# Interface mutations in a nanobody designed against acylphosphatase

The target is an acylphosphatase from leotiomyceta.

Target sequence: MSKRIAFTVSGEVQGVSYRYFAKKKADGYGLIGWVRNTDDEKVTGEVQGPSSEISKFVEDLNQGPSAAKVSGVEQKELDVKSEGKEEGGFNVVK

Starting nanobody, numbered sequentially along the chain: QVQLQESGGGLVQPGGSLRLSCAASGTTVSSTRMGWYRQAPGKERELVASIGTRGYTFYAESVEGRFTISRDNVKNTLYLQMNSLKPEDTAMYYCRDFYSDSWGQGTQVTVSS

Predicted complex (target, then binder):
Amino acid sequence: MSKRIAFTVSGEVQGVSYRYFAKKKADGYGLIGWVRNTDDEKVTGEVQGPSSEISKFVEDLNQGPSAAKVSGVEQKELDVKSEGKEEGGFNVVK
Amino acid sequence: QVQLQESGGGLVQPGGSLRLSCAASGTTVSSTRMGWYRQAPGKERELVASIGTRGYTFYAESVEGRFTISRDNVKNTLYLQMNSLKPEDTAMYYCRDFYSDSWGQGTQVTVSS
Repeated sequence: MSKRIAFTVSGEVQGVSYRYFAKKKADGYGLIGWVRNTDDEKVTGEVQGPSSEISKFVEDLNQGPSAAKVSGVEQKELDVKSEGKEEGGFNVVK
Repeated sequence: QVQLQESGGGLVQPGGSLRLSCAASGTTVSSTRMGWYRQAPGKERELVASIGTRGYTFYAESVEGRFTISRDNVKNTLYLQMNSLKPEDTAMYYCRDFYSDSWGQGTQVTVSS
């Protein structure tokens, strides 16, 4: 079953290549969406695809890249984006 | 309802080529992310290649440069061109529609001398 979630990652997660870590993982799972840094020193984004792949992606978000210290990952389920409205891939945005 | 049917598998010698096809109904191959997976005996299914609605492609490191994913929107068919095949490419190959999370029944590829 396909789903879409918003995620917010807390901890020491900016300046440690977290967004590119997330993109690499999402690409490898075939997930679409986006990720960015927030003004309050978190990482946030949205991801869509099969729920089993999203679960693996969230496990990776909790781990983070080696330089990160992840303190939490919050999730919120969103409506899936339909044909022609979804991202073409997983993008790092500013 | 989405239905996916793979074809084009078979027995081939190392170094050979095959083209897999995945005929789709109930979805449009250009309107969803589509992918090819493979599963060797005793292993988990792994993503081999995917293509997004805007043509963004992804390839597993083990197949990059040898395999090409593509689609024909008129025939509503997804393809996987497999060149320079190796024995480790032996697996059941499946197509997947990521939006509906639908799978085909698979087509066997066997690379053996």

All structures and effects described here are computational predictions, and none has been confirmed by experiment.

## 1. S31->T/R96->T

In the binder's CDR1, S31 hydrogen-bonds to target E83, while R96 in CDR3 rests on target P50 and forms a salt bridge with E53. Predicted affinity decreases, and the starting sequence remains the working design. No reliable pose emerges. Threonine is short and uncharged, so losing the salt bridge is a plausible cause.

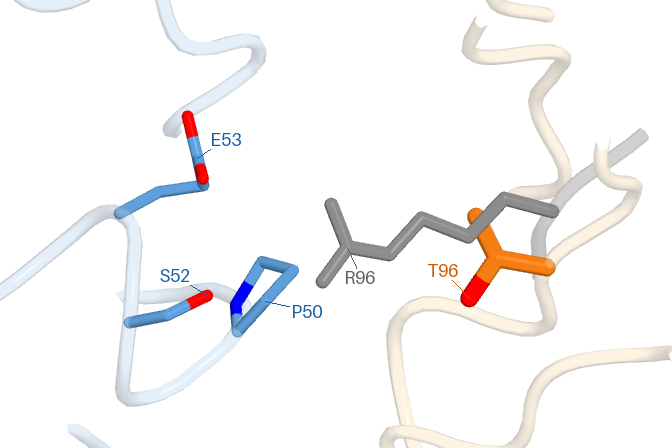
R96->T near target P50, S52 and E53, with the old side chain gray, the new one orange and target residues blue. Only one of the repeated predictions is pictured each time, with dashes for its possible hydrogen bonds; the discussion ignores those that don't recur across predictions.

## 2. T53->G/Y56->Q

Both mutations lie in CDR2, where T53 grazes the target's E86–G88 loop and Y56 hydrogen-bonds to D27 in a target helix. The pair is predicted to stabilize the complex greatly and becomes the working design. Binder G53 still only brushes the loop, while Q56 leaves D27 to lie against G88. Less bulk may let CDR2 settle against the loop, though neither mutation can be credited alone.

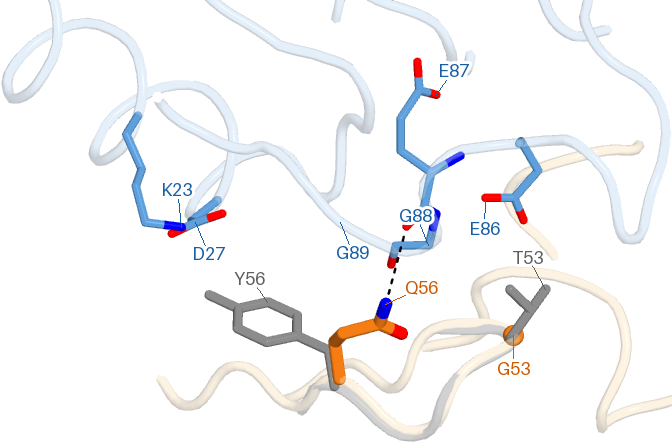
T53->G/Y56->Q with target D27 and E86–G89.

## 3. S31->R/R96->Y

Binder S31 supplies a hydrogen bond to target E83, and R96 the salt bridge to target E53. The calculation strongly disfavors this variant and cannot place it with confidence. Tyrosine cannot pair charges with E53, and a new arginine at 31 evidently does not compensate.

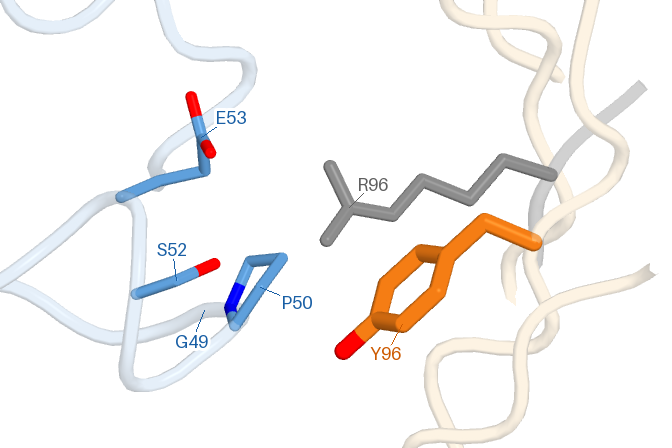
R96->Y beside target P50, S52 and E53.

## 4. G52->E/G53->V

These CDR2 glycines make only glancing contact with the target, both at G88 and binder G53 also at E86. Predicted affinity falls sharply, and the binding mode becomes uncertain. The added side chains may crowd the loop, and glutamate brings negative charge toward an already acidic segment.

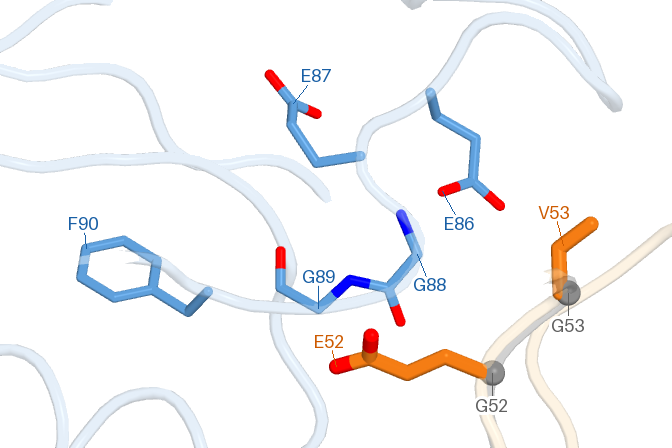
G52->E/G53->V laid onto the earlier pose, near target E86–F90.

## 5. T32->G/G52->D

Binder T32 in CDR1 leans on target E83, and G52 skims target G88. The step is predicted to be very harmful, leaving no dependable pose. Glycine removes the side chain available to E83, while aspartate may be both cramped and repelled near the acidic loop.

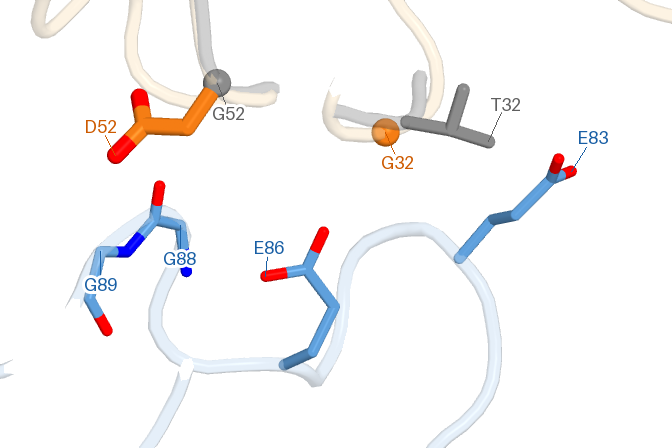
T32->G/G52->D laid onto the earlier pose, near target E83, E86 and G88.

## 6. G53->F/D101->P

Binder G53 sits at the edge of target E86 and G88, and D101 in CDR3 contacts target P50. The mutations are predicted to destabilize the complex severely. The nanobody docks differently, with F53 against E83 and hydrogen-bonded to it through the backbone, while P101 still meets P50. The large ring may not fit the former arrangement, or proline may distort CDR3.

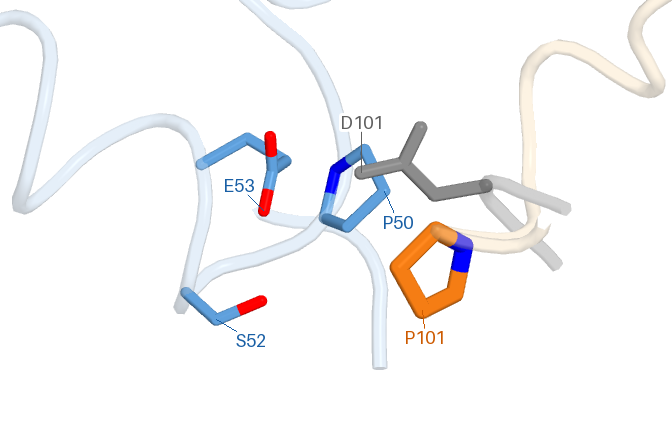
D101->P near target P50, S52 and E53, with the old binder laid onto the new pose.

## 7. F58->Y/F98->R

Binder F58 in CDR2 covers target D27 and G28. F98 in CDR3 lies over target G30 and P50, and its backbone hydrogen-bonds to S2. A large decrease in affinity is predicted, with no well-defined complex. Flexible, charged arginine probably suits the glycine and proline surface less than a flat ring does, and the added hydroxyl at 58 may also carry a cost.

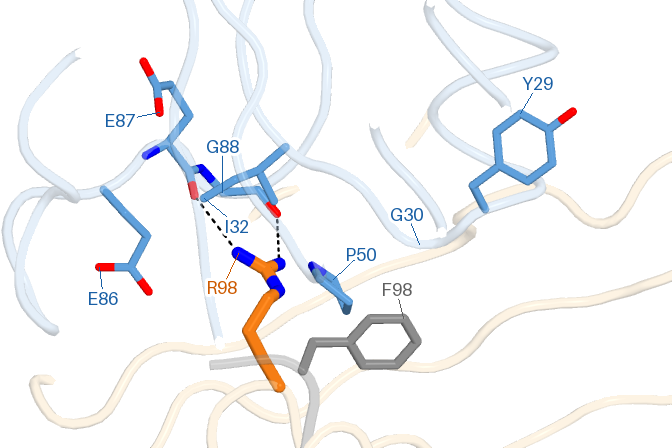
F98->R near target Y29, G30 and P50.

## 8. R33->H/F98->E

Binder R33 in CDR1 contacts target G30 and hydrogen-bonds to the backbone of G88, while F98 covers G30 and P50. The pair is heavily disfavored by the calculation, and its placement is unresolved. Histidine probably lacks the reach to G88, and glutamate replaces a ring with a charge that is costly to bury.

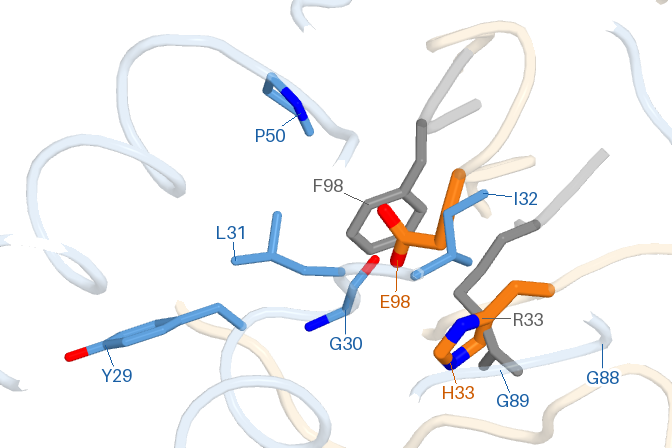
R33->H/F98->E near target G30, I32, P50 and G88.

## 9. R54->K/Y99->N

Binder R54 in CDR2 hydrogen-bonds to the backbone of target E86. Y99 in CDR3 rests on target E83 and bonds through its backbone to S2. The step is predicted to be harmful. K54 lies against G84 without the E86 bond, N99 keeps only the backbone pairing with S2, and R33 shifts from target G30 to I32. Arginine's branched donor group and tyrosine's broad ring both seem hard to replace.

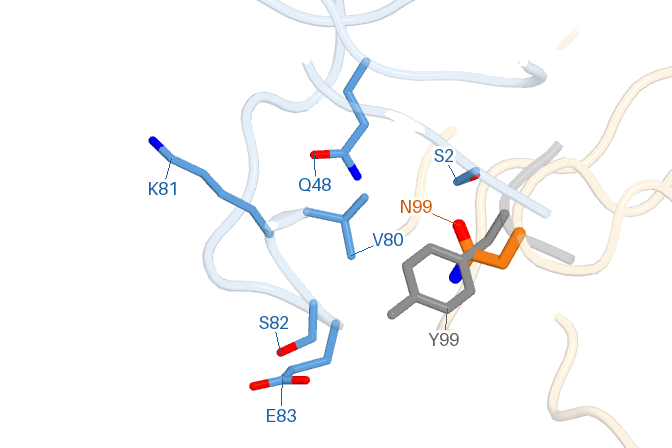
Y99->N near target S2 and V80–E83.

## 10. S31->L/T32->I

Both CDR1 residues contact target E83, S31 with a hydrogen bond. Predicted affinity increases, and the mutations enter the working design. Binder L31 lies against E83 and G84 and pairs its backbone with that of G84, I32 keeps the E83 contact, and T27 gains a hydrogen bond to E83. Larger nonpolar side chains probably cover the glutamate's aliphatic stem while its carboxylate finds another partner.

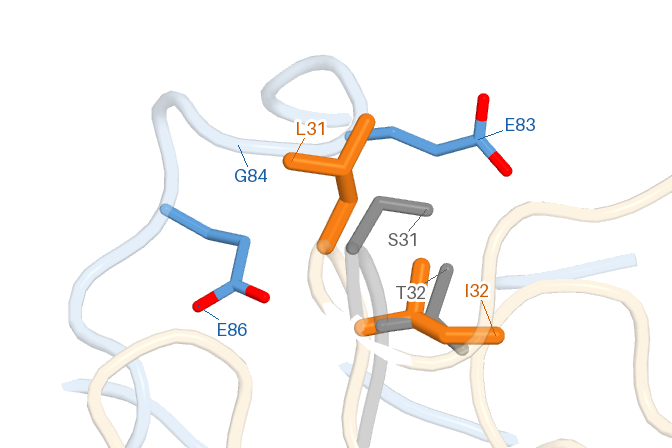
S31->L/T32->I with target E83, G84 and E86.

## 11. R54->Y/Y99->L

Binder R54 now rests on target E87 as well as bonding to the E86 backbone. Y99 spreads over target V80, S82 and E83, and its backbone bonds to S2. The complex is predicted to be much less stable, and no trustworthy pose is found. Tyrosine at 54 removes a positive charge beside glutamates, while leucine at 99 probably covers less of the loop.

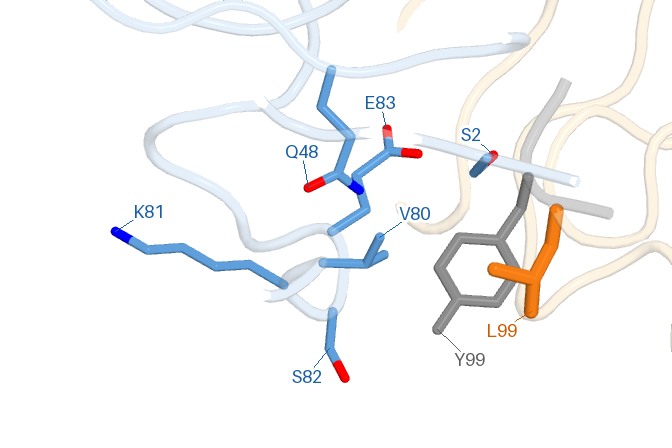
Y99->L near target S2 and V80–E83.

## 12. R33->E/F58->M

Binder R33 links target G30 with the G88 backbone, and F58 lies on target D27 and G28. The calculation strongly disfavors the change and leaves the docking uncertain. Glutamate cannot donate a hydrogen bond to a backbone carbonyl as arginine can, and methionine lacks a flat face to lay on the helix.

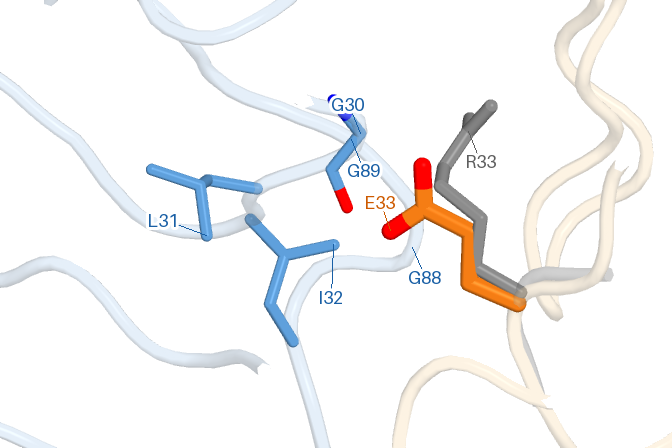
R33->E laid onto the earlier pose, near target G30, I32 and G88.

## 13. R54->M/R96->H

Binder R54 engages target E86 and E87, while R96 engages target P50 and E53. Predicted affinity drops steeply, without a credible binding mode. Methionine and a largely neutral histidine remove positive charge from opposite sides of the interface, which probably weakens attraction to the target's glutamates.

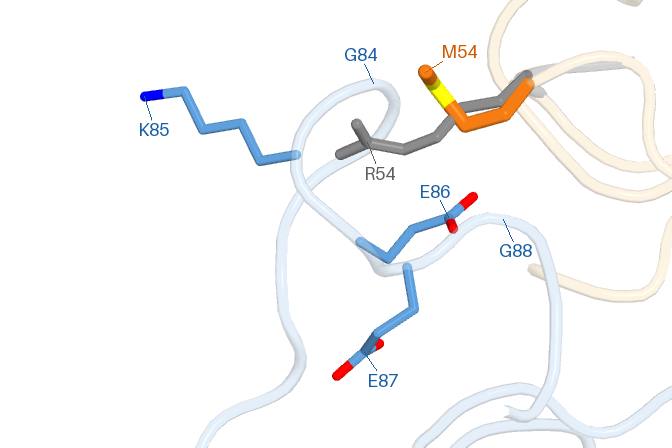
R54->M laid onto the earlier pose, near target G84–G88.

## 14. G53->S/F98->H

Binder G53 only grazes target G88, while F98 covers G30 and P50 and bonds through its backbone to S2. The pair is predicted to be helpful and is carried into the working design. S53 hydrogen-bonds to target E86, and H98 retains the phenylalanine's contacts while adding a hydrogen bond to the G30 backbone. Each seems to supply a polar group without disturbing the fit, though their contributions are not separated.

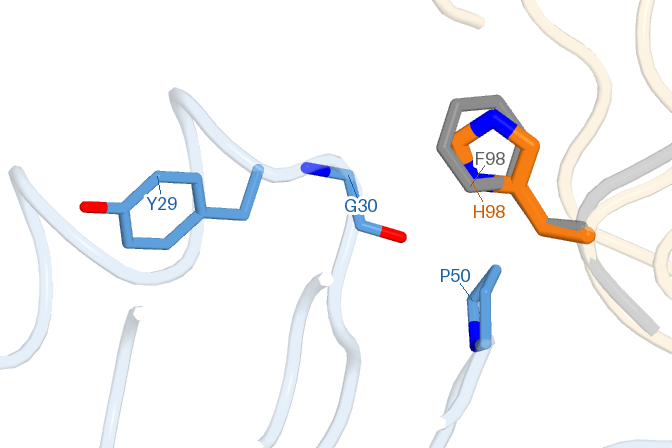
F98->H with target Y29, G30 and P50.

## 15. T27->H/L31->G

In CDR1, T27 now only brushes target E83, whereas L31 lies on E83 and G84 and pairs with the G84 backbone. The mutations are predicted to destabilize the complex considerably. H27 makes no lasting contact, G31 merely skims the loop, and Q56 loses a hydrogen bond to the backbone of target E87. New contacts from binder L47 to target Y29 and from R96 to target S52 apparently cannot offset the looser hold on the loop.

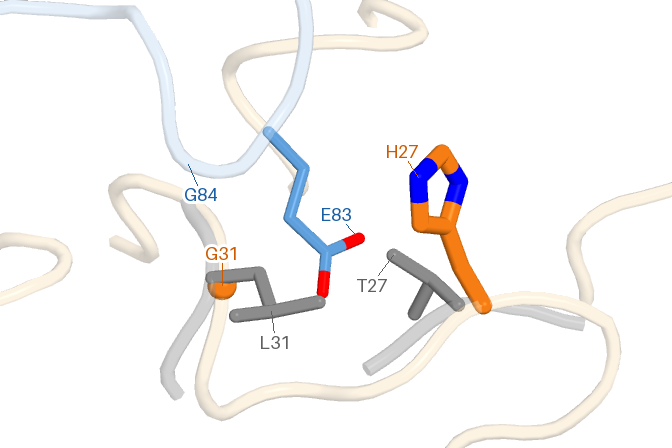
T27->H/L31->G near target E83 and G84.

## 16. R96->K/Y99->R

In CDR3, R96 rests on target P50 and pairs with E53, while Y99 contacts target S82 and E83 and bonds to S2. Predicted affinity decreases. The pose changes, leaving K96 in faint contact with Y29 and G30, and R99 with S2, P50 and E83. The salt bridge disappears although lysine keeps the charge, suggesting that side-chain shape matters at one or both positions.

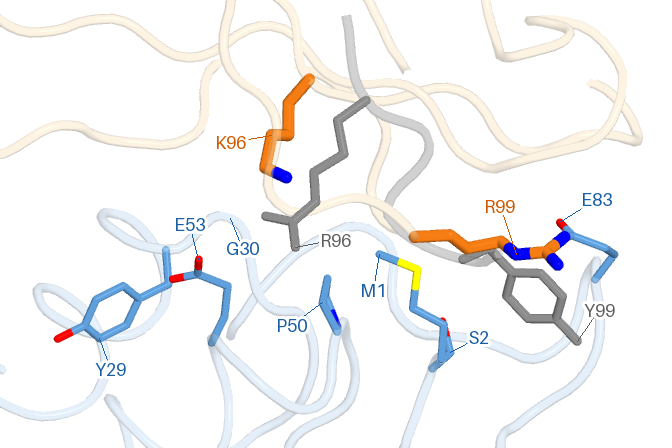
R96->K/Y99->R near target S2, Y29, G30, P50, E53 and E83.

## 17. R54->H/Q56->G

In CDR2, R54 bonds to the backbone of target E86 and leans on E87, while Q56 bonds to the E87 backbone and lies against G88. The step is predicted to be highly harmful. H54 now bonds to the E87 backbone and contacts E87 and G88, G56 has no stable partner, and Y99 loses target S82. Histidine seems to take over the glutamine's role, leaving the arginine's unfilled.

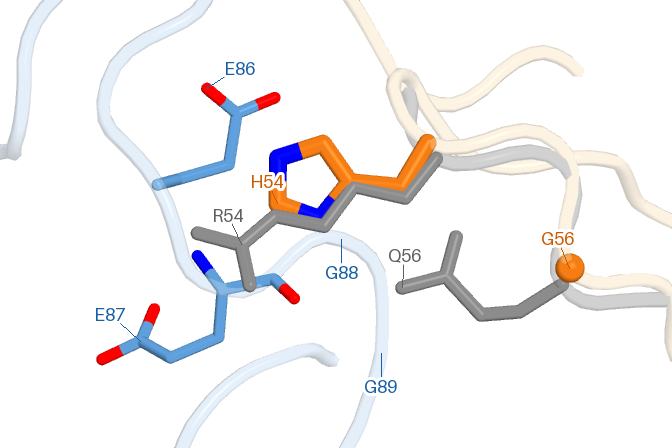
R54->H/Q56->G beside target E86–G89.

## 18. R96->L/Y99->N

Binder R96 holds target P50 and E53, and Y99 joins target S2 to S82 and E83. The calculation weighs heavily against the pair and offers no reliable pose. Leucine cannot form the salt bridge and asparagine offers little surface to the loop, so CDR3 probably loses support on both sides.

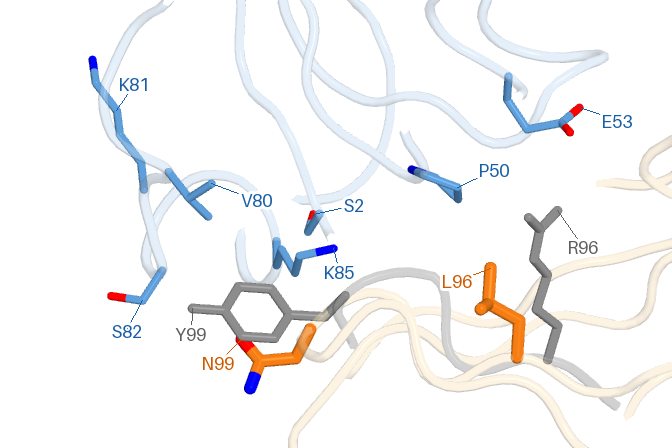
R96->L/Y99->N near target S2, P50, E53 and S82.

## 19. L31->V/I32->S

Both CDR1 side chains rest on target E83, with L31 also contacting G84 and pairing with its backbone. A large loss of affinity is predicted. V31 keeps the E83 contact and backbone bond but no longer lies against G84, S32 hardly reaches E83, and binder D97 comes close to that glutamate. Reduced coverage and repulsion between like charges probably both contribute.

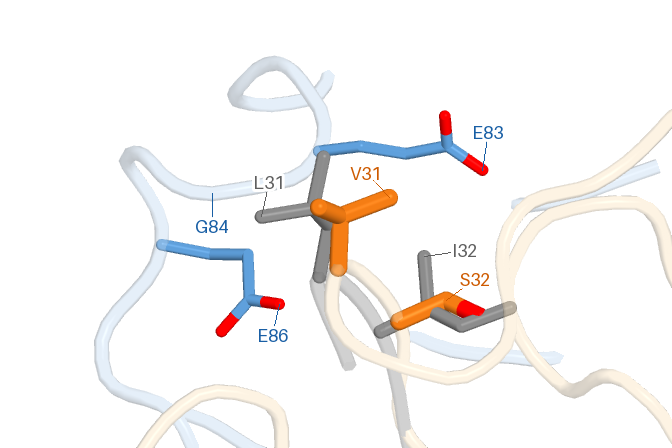
L31->V/I32->S near target E83, G84 and E86.

The best design overall is that of step 14, which differs from the start by S31->L/T32->I/T53->S/Y56->Q/F98->H. Its interface is modelled with confidence, and its predicted affinity is far higher than that of the starting nanobody.

Final sequence: QVQLQESGGGLVQPGGSLRLSCAASGTTVSLIRMGWYRQAPGKERELVASIGSRGQTFYAESVEGRFTISRDNVKNTLYLQMNSLKPEDTAMYYCRDHYSDSWGQGTQVTVSS

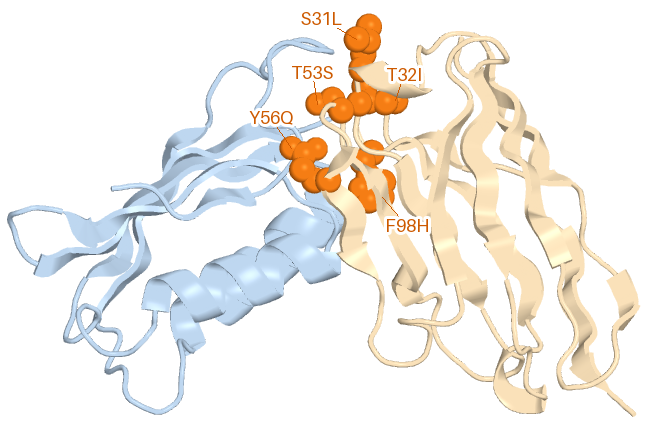
The final complex, with the target pale blue, the binder pale orange and side chains that differ from the start as orange spheres.

The predictions favor a binder that holds the target's acidic E83–G88 loop together with the surface around G30 and P50. Along the loop, they favor sizeable aliphatic side chains at binder positions 31 and 32, glycine at 52, a small residue such as serine at 53, and hydrogen-bond donors that reach the target backbone: arginine at 33 and 54 and glutamine at 56. Flat rings suit the neighboring surfaces, with binder F58 on target D27 and G28, H98 on G30 and P50, and Y99 on S82 and E83. Binder R96 supplies the salt bridge to target E53, and the backbone of residues 98–100 bonds to target M1 and S2.

The calculation disfavors variants that replace these arginines or Y99, put acids at binder 33, 52 or 98, add bulk at 53, or trim 31 and 32. Because every step changes two residues, these preferences remain inferences from paired mutations.